Mutations in a minibinder designed against archaeal dihydroneopterin aldolase

The target was dihydroneopterin aldolase from Archaea, with the sequence: MKWKRIETDRFECSDRERAAFEAGIKLGSLFHQFMGVPVSRSSRTSLEAAMREALMNQPHVISAEVNIDEKALDRALSDLDYCPLSDRMLKASVEIGVASSVCRAHLEWMEDMNYPLMWISSIGER

The starting minibinder had the sequence: NDEAEEKLRSLLDVFQNSDDAYDFGKAMAALIKFVSKHPEVARKGVKELLEVAEAELERAKQSPDPGSASAQRIAIFLAALIDFLRDIERRNQ

This is the structural model for those sequences.
């Protein structure tokens, strides 16, 4: 399966810069669009798979991983064994490709920062 | 009671009218809590919402652009909401 590409001469930046920009868009979109979805211990893995598939359908995405942290989920579950998906529990990693540039980026709640950090771990060539 | 039914209706209206994920999260938490406190009142409202959600999911699957980020979010949210509502409907509480 090949990823979708968006090509235009409007990009006044390097392939590396565009790959980083696209990675931010994908993680920000994931973070914003799925908050509040009801999740349970039994639905966790199917929801992870659905979110992963949604990322994989986006242009420039080479690979994606999505995980709902089990400890954060357990802390948030109600008497009904459901809670809304929150920033504390969402983890993700993406690989984004623009031409030969590959950007690897991540989303994870950082306990010591009390913050859902998004960061780039590497930008390289393939 | 009438007050509880009005509160349930207002919570359900958020799911239909809001575009904000923060509002959805707050409404979902409130709905979960409401169902726990008022199971008899919630049962009818949950059934009605389930029927609407199932119809909307079917419409989302028929979308001319099912690969768009917004179409995928709607479908994933509705599928998860349906699973939750079906589970609540099956419970005796």
């Amino acid at each position: 399966m090949k990823w979708k590409r968006i090509e235009t001469d409007r990009f006044e930046c390097s392939d590396r810069e565009r790959a980083a920009f696209e990675a931010g868009i994908k993680l920000g979109s994931l973070f914003h669009q799925f908050m509040g979805v009801p999740v349970s211990r039994s639905s966790r893995t199917s929801l992870e798979a659905a979110m992963r598939e949604a990322l994989m359908n986006q242009p420039h995405v080479i690979s994606a991983e999505v995980n709902i942290d089990e400890k954060a989920l357990d802390r948030a579950l109600s008497d009904l064994d459901y809670c809304p998906l929150s920033d504390r529990m969402l983890k993700a990693s993406v690989e984004i490709g623009v031409a030969s540039s590959v950007c690897r980026a991540h989303l994870e709640w950082m306990e010591d920062m009390n913050y859902p950090l998004m960061w780039i771990s590497s930008i390289g060539e393939r | 009671n009438d007050e509880a039914e009005e509160k349930l209706r207002s919570l359900l209206d958020v799911f239909q009218n809001s575009d904000d994920a923060y509002d959805f999260g707050k409404a979902m938490a409130a709905l979960i809590k409401f169902v726990s406190k008022h199971p008899e009142v919630a049962r009818k409202g949950v059934k009605e919402l389930l029927e609407v959600a199932e119809a909307e999911l079917e419409r989302a699957k028929q979308s001319p652009d099912p690969g768009s980020a917004s179409a995928q979010r709607i479908a994933i949210f509705l599928a998860a909401l349906i699973d939750f509502l079906r589970d609540i409907e099956r419970r005796n509480q």

All structures and binding outcomes described here were predicted, not measured.

(1) Ala80Leu/Arg91Phe altered binder helix 4, where Ala80 lay against target Pro38 and Arg91 hydrogen-bonded to the backbone of target Leu80. Applied to the starting design, the pair was predicted to be highly detrimental to binding and was discarded. No reliable bound structure emerged. Crowding at target Pro38 or loss of the hydrogen bond may have been responsible.

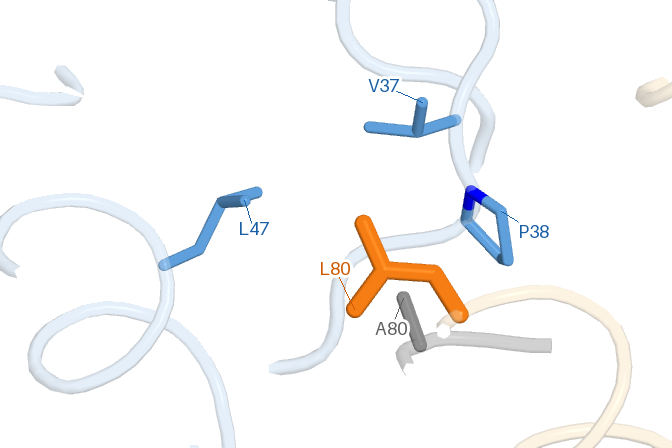
Binder Ala80Leu (old side chain gray, new orange) beside target Val37, Pro38 and Leu47 (blue). In every panel, a dashed line is a polar contact in that particular model; the discussion ignores those that don't recur across predictions.

(2) Met28Thr/Ala69Trp replaced a helix 2 methionine touching target Pro38 and Pro84, and a helix 4 alanine grazing target Gln33 and Gln58. Following these mutations, the binder was predicted to bind more strongly and became the best design so far. Thr28 retained target Pro38, while Trp69 contacted target Ser29, Leu30, Gln33, Phe34, Ala54 and Leu55 and hydrogen-bonded to Gln58. Burial of the indole ring plausibly helped, although neither mutation was tested alone.

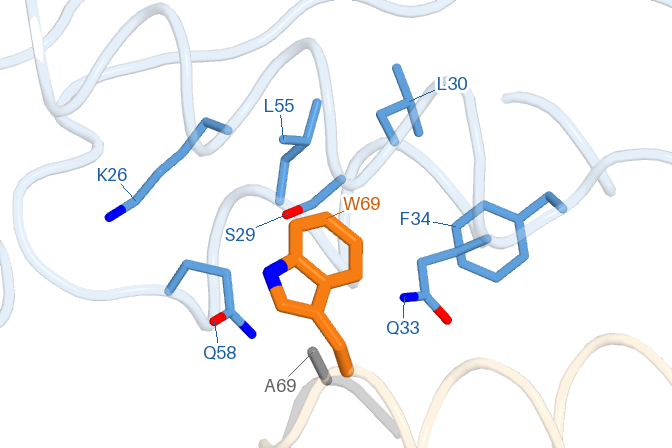
Binder Ala69Trp among target Leu30, Gln33, Phe34, Leu55 and Gln58.

(3) Ile32Leu/Ser36Lys/Arg73Glu changed an isoleucine against target Tyr82 and Cys83, a serine just reaching target Leu80, and an arginine against target Gln33. With these mutations present, the modelled hold loosened, and none was kept. Leu32 met target Pro38, Cys83 and Pro84, Lys36 met target Leu80, and Glu73 added target Phe34. A carboxylate beside that ring may have been unfavorable, but the effects were not separated.

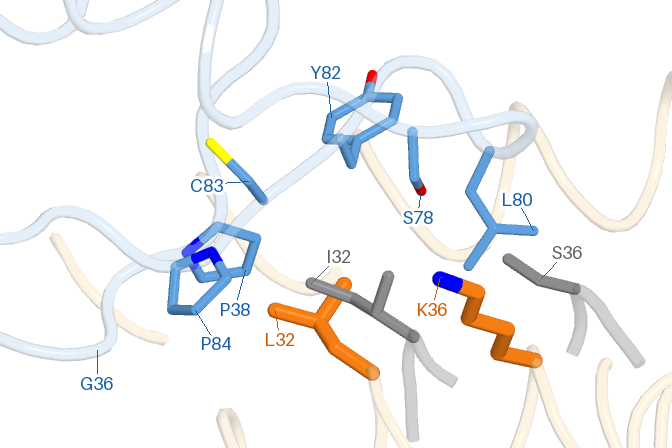
Binder Ile32Leu/Ser36Lys near target Pro38, Leu80, Tyr82, Cys83 and Pro84.

(4) Thr28Glu/Gln72Leu removed the threonine on target Pro38 and a helix 4 glutamine hydrogen-bonded to target Asn57 and the Ala54 backbone. The pair was predicted to be severely detrimental to binding and was dropped. The mutant could not be placed with confidence. Leucine cannot form the glutamine's side-chain hydrogen bonds, and glutamate may have suited the nonpolar proline poorly.

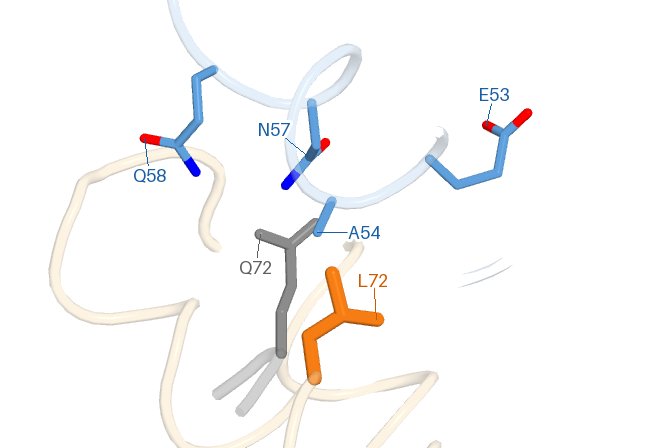
Binder Gln72Leu beside target Glu53, Ala54, Asn57 and Gln58.

(5) Arg73Tyr exchanged the helix 4 arginine resting on target Gln33. After this mutation, predicted binding was stronger, and the mutant became the best design so far. Tyr73 touched target Gln33 and Phe34, while binder Ala29 and Ile32 gained target Pro84. An uncharged, largely nonpolar side chain probably suited the Phe34 surface better.

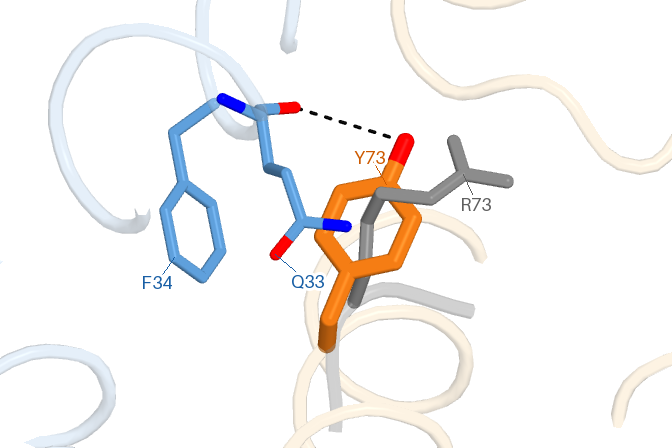
Binder Arg73Tyr beside target Gln33 and Phe34.

(6) Gly45Tyr/Ala71Gly/Tyr73Val replaced that tyrosine and residues in helices 3 and 4 that lacked persistent target contacts. With all three present, the computed hold tightened, and they were carried forward. Val73 still touched target Gln33 and Phe34, suggesting that a ring was unnecessary, while Tyr45 and Gly71 stayed off the interface. Binder Thr28 gained a hydrogen bond to the target Gly36 backbone, and binder Phe77 reached target Phe34. The helices may have seated better, though no single mutation could be credited.

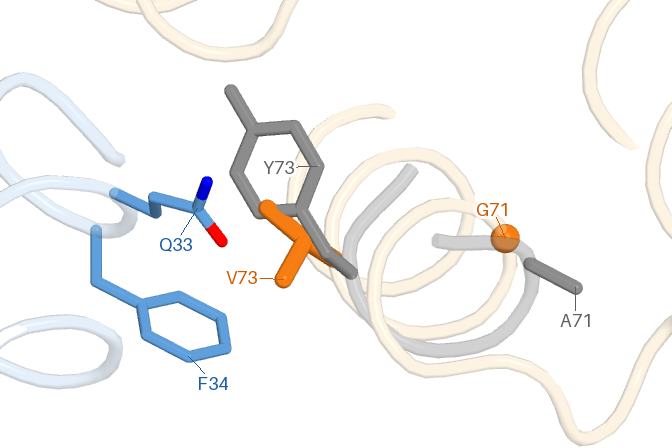
Binder Ala71Gly/Tyr73Val with target Gln33 and Phe34.

(7) Phe77Leu/Ala80Val altered helix 4, where the phenylalanine covered target Phe34, Gly36 and Val37 and the alanine met target Pro38. In this binder, the pair was predicted to be very harmful to binding and was rejected. No dependable complex was obtained. Lost aromatic surface and added bulk near the proline were both possible causes.

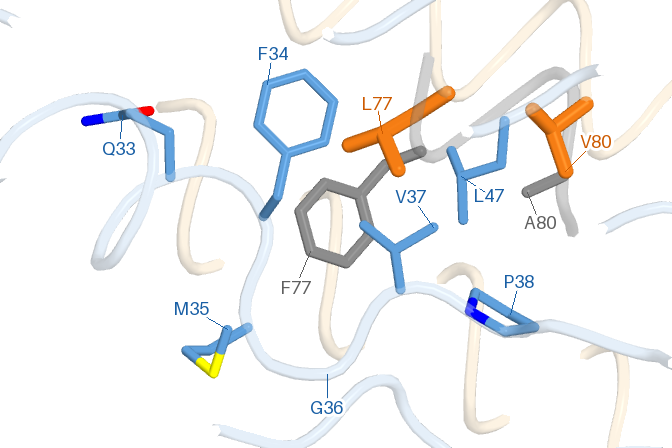
Binder Phe77Leu/Ala80Val near target Phe34, Gly36, Val37 and Pro38.

(8) Ala80Val/Leu81Arg changed the same alanine and a neighboring leucine that brushed target Pro38. Following these mutations, the binder was expected to bind far more weakly, and neither was retained. Val80 touched target Val37 and Pro38, Arg81 made no lasting target contact, and binder Ile32 lost target Pro38 and Pro84. Together with mutants 1 and 7, this suggested limited room at binder position 80, though always alongside another mutation.

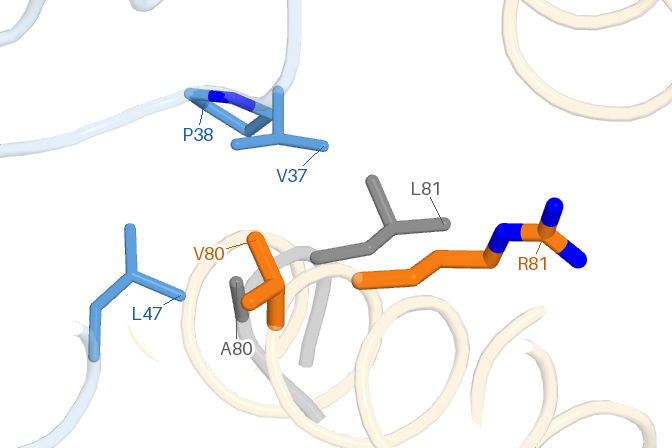
Binder Ala80Val/Leu81Arg near target Val37, Pro38 and Leu47.

(9) Ser68Gly/Ile76Leu replaced a loop serine skimming target Gln58 and a helix 4 isoleucine against target Phe34 and Ala50. With both present, the predicted hold loosened greatly, and the mutant was discarded. Gly68 had no stable target contact, whereas Leu76 added target Val37, Leu47 and Met51. These broader contacts did not explain the decline; a more flexible loop may have contributed.

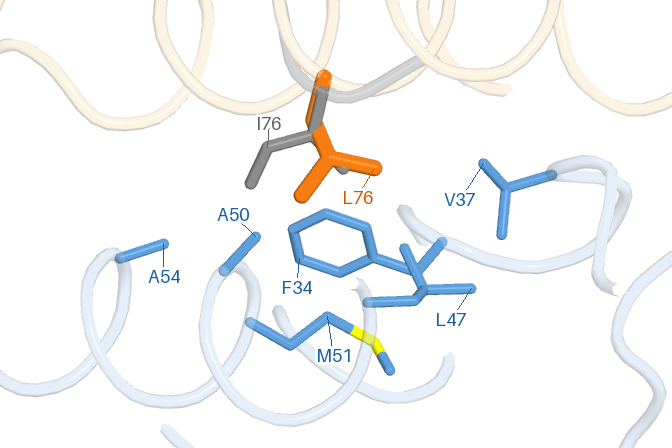
Binder Ile76Leu among target Phe34, Val37, Leu47, Ala50 and Met51.

(10) Gly25Tyr/Ile32Trp/Phe84Val changed a helix 2 glycine grazing target Met35 and Gly36, the isoleucine on target Pro38, Cys83 and Pro84, and a helix 4 phenylalanine on target Tyr82. The combination was predicted to be strongly detrimental to binding and was dropped. Tyr25 and Trp32 hydrogen-bonded to the target backbone at Gln33 and Gly36, respectively, and Val84 touched target Pro38 and Tyr82. However, Trp32 missed target Cys83 and Pro84, and binder Thr28 lost its hydrogen bond, suggesting that the large rings displaced helix 2.

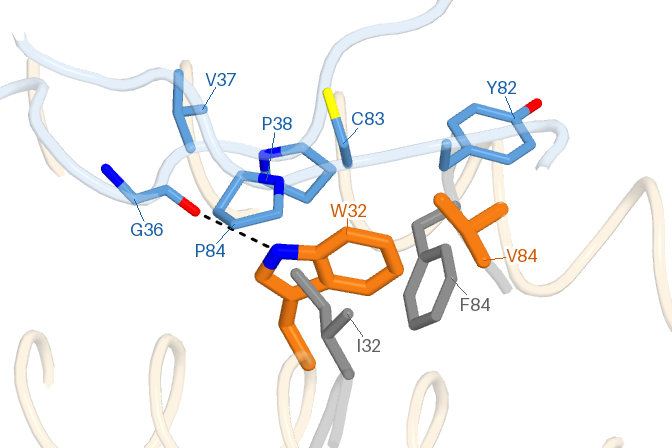
Binder Ile32Trp/Phe84Val near target Gly36, Pro38 and Tyr82, with the old binder superimposed on the new pose.

(11) Ile32Met/Phe77Leu replaced the same isoleucine and the phenylalanine over target Phe34, Gly36 and Val37. Afterward, modelled binding was much weaker, and the pair was set aside. Met32 added target Tyr82, but Leu77 lost target Gly36, as did the hydrogen bond from binder Thr28. As in mutant 7, the missing ring may have mattered.

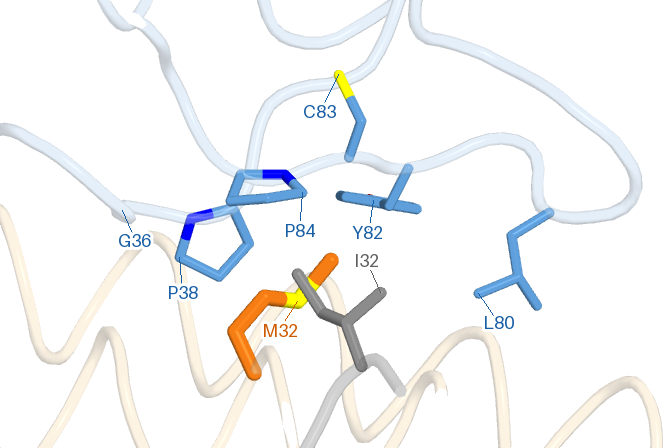
Binder Ile32Met beside target Pro38, Tyr82, Cys83 and Pro84.

(12) Ala29Thr/Lys47Arg changed a helix 2 alanine on target Pro84 and a helix 3 lysine off the interface. With both in place, the predicted hold tightened, making this the best design so far. Thr29 still touched target Pro84, and Arg47 found no steady target partner, so the contacts left the gain unexplained.

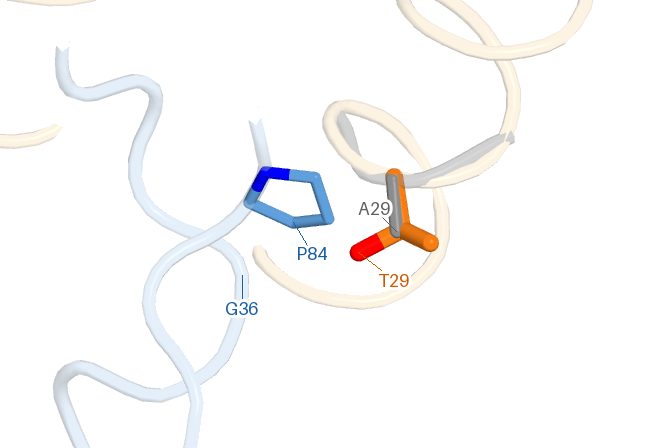
Binder Ala29Thr with target Gly36 and Pro84.

(13) Ile76Val/Phe84Tyr shortened the isoleucine on target Phe34 and Ala50 and added a hydroxyl to the ring on target Tyr82. Applied together, the mutations were predicted to be highly detrimental to binding and were rejected. Val76 lost target Ala50, while Tyr84 kept target Tyr82. Binder Thr28 lost its hydrogen bond, and Thr29 left target Pro84. Valine may have underfilled its site, although the hydroxyl could also have contributed.

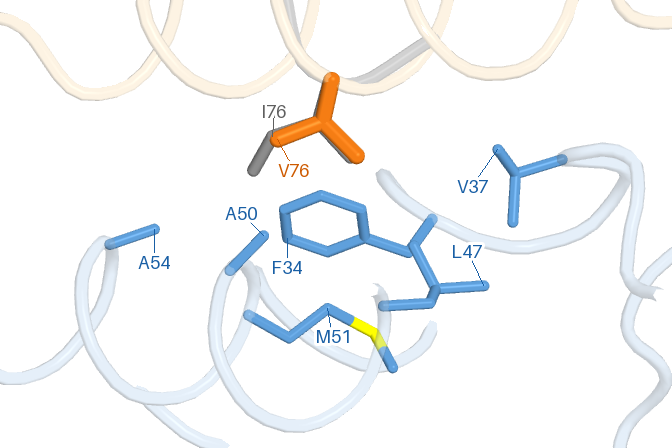
Binder Ile76Val near target Phe34, Ala50 and Met51.

(14) Ile32Leu alone altered the residue against target Pro38, Cys83 and Pro84. Following this mutation, the binder was predicted to bind more weakly, so isoleucine stayed. Leu32 kept the same partners, and binder Asp83 gained a hydrogen bond to target Tyr82. The contacts did not account for the loss; isoleucine's branching perhaps fitted better.

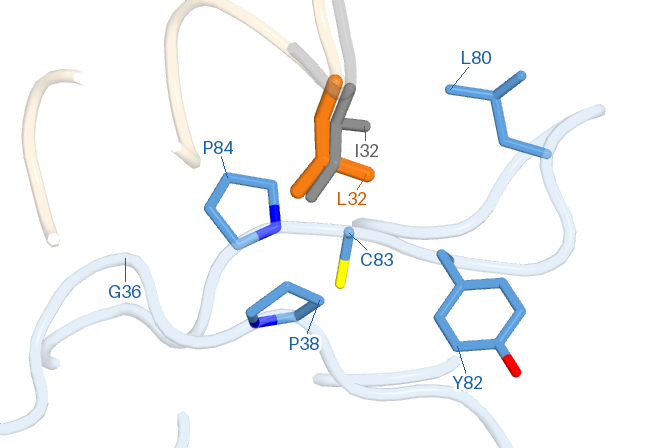
Binder Ile32Leu beside target Gly36, Pro38, Cys83 and Pro84.

(15) Asp19Lys/Ile32Leu/Asp83Pro changed that isoleucine, a loop aspartate off the interface, and a helix 4 aspartate lightly touching target Tyr82. With these present, the computed hold loosened, and none was kept. Lys19, Leu32 and Pro83 found no new target partners, though binder Leu81 reached target Pro38. Ile32Leu, unfavorable by itself, may have sufficed for the decline.

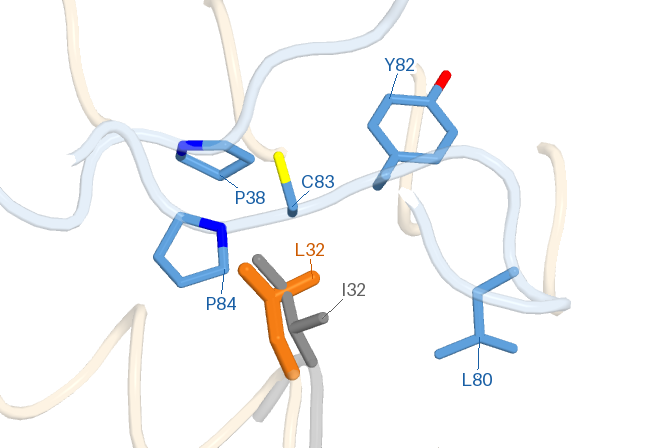
Binder Ile32Leu with target Pro38, Tyr82, Cys83 and Pro84.

(16) Ile32Leu/Pro39Lys/Asp83Pro repeated two of those mutations and replaced a helix 3 proline without regular target contact. The set was predicted to be detrimental to binding and was discarded. Lys39 formed a salt bridge with target Asp79, and binder Leu81 again reached target Pro38. These gains apparently did not offset Leu32 and any helix strain from Pro83.

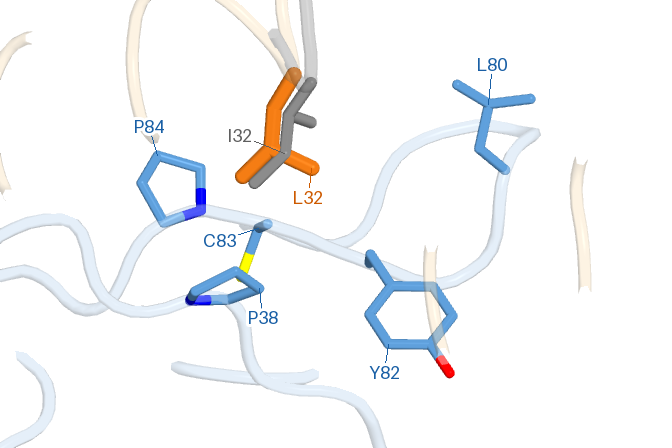
Binder Ile32Leu near target Pro38, Leu80, Cys83 and Pro84.

(17) Leu12Ile/Val35Met altered residues in helices 1 and 2, neither in sustained contact with the target. After these mutations, the binder was predicted to bind about as strongly as before, and they were not adopted. Ile12 remained off the interface and Met35 grazed target Leu80, which binder Ile88 and Arg91 also engaged. These peripheral contacts seemed to add little.

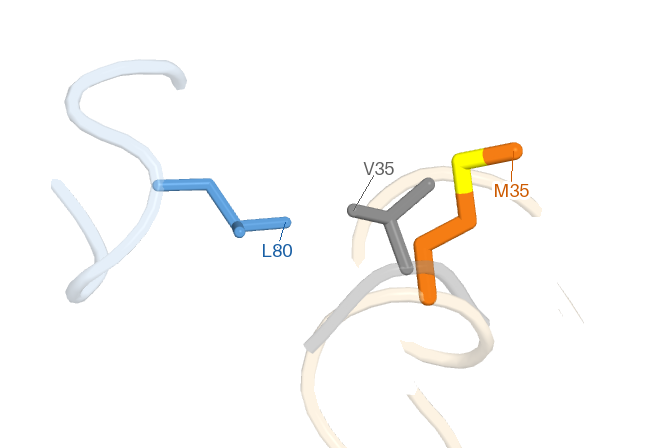
Binder Val35Met beside target Leu80.

Mutant 12 was the best overall and was predicted to bind far better than the starting design. It carried Met28Thr/Ala29Thr/Gly45Tyr/Lys47Arg/Ala69Trp/Ala71Gly/Arg73Val, giving the sequence: NDEAEEKLRSLLDVFQNSDDAYDFGKATTALIKFVSKHPEVARKYVRELLEVAEAELERAKQSPDPGSWSGQVIAIFLAALIDFLRDIERRNQ

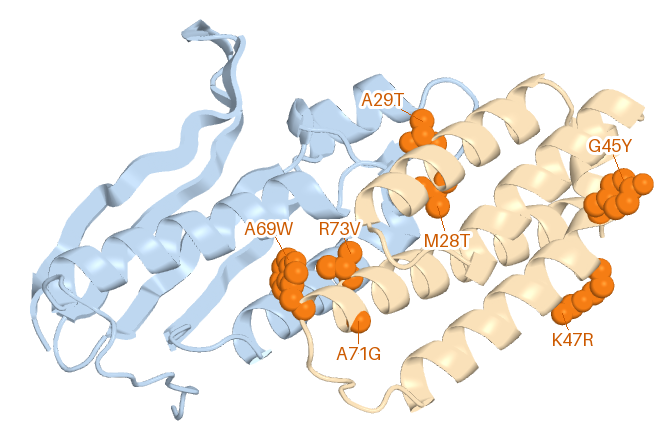
The final complex, with the target pale blue, the binder pale orange and side chains differing from the start as orange spheres.

Overall, the predictions favored closely fitted, mostly nonpolar side chains around target Phe34 and Pro38. On binder helix 4, these were a large aromatic at position 69, spanning target Leu30, Phe34 and Leu55; an uncharged residue at 73; isoleucine at 76; phenylalanine at 77 and 84; and a small alanine at 80. On helix 2, they favored isoleucine at 32 against target Pro38, Cys83 and Pro84, with threonines at 28, hydrogen-bonded to target Gly36, and at 29, on target Pro84. Binder Gln72 supplied a hydrogen bond to target Asn57, and binder Arg91 a salt bridge to target Asp81.

The predictions disfavored mutants that enlarged binder Ala80, replaced Ile32, Gln72, Ile76, Phe77 or Phe84, or placed glutamate at 28 or 73, even when new contacts appeared. Only Arg73Tyr and Ile32Leu were tested alone, so the best-supported preferences were for tyrosine over arginine beside target Phe34 and isoleucine over leucine beside target Cys83.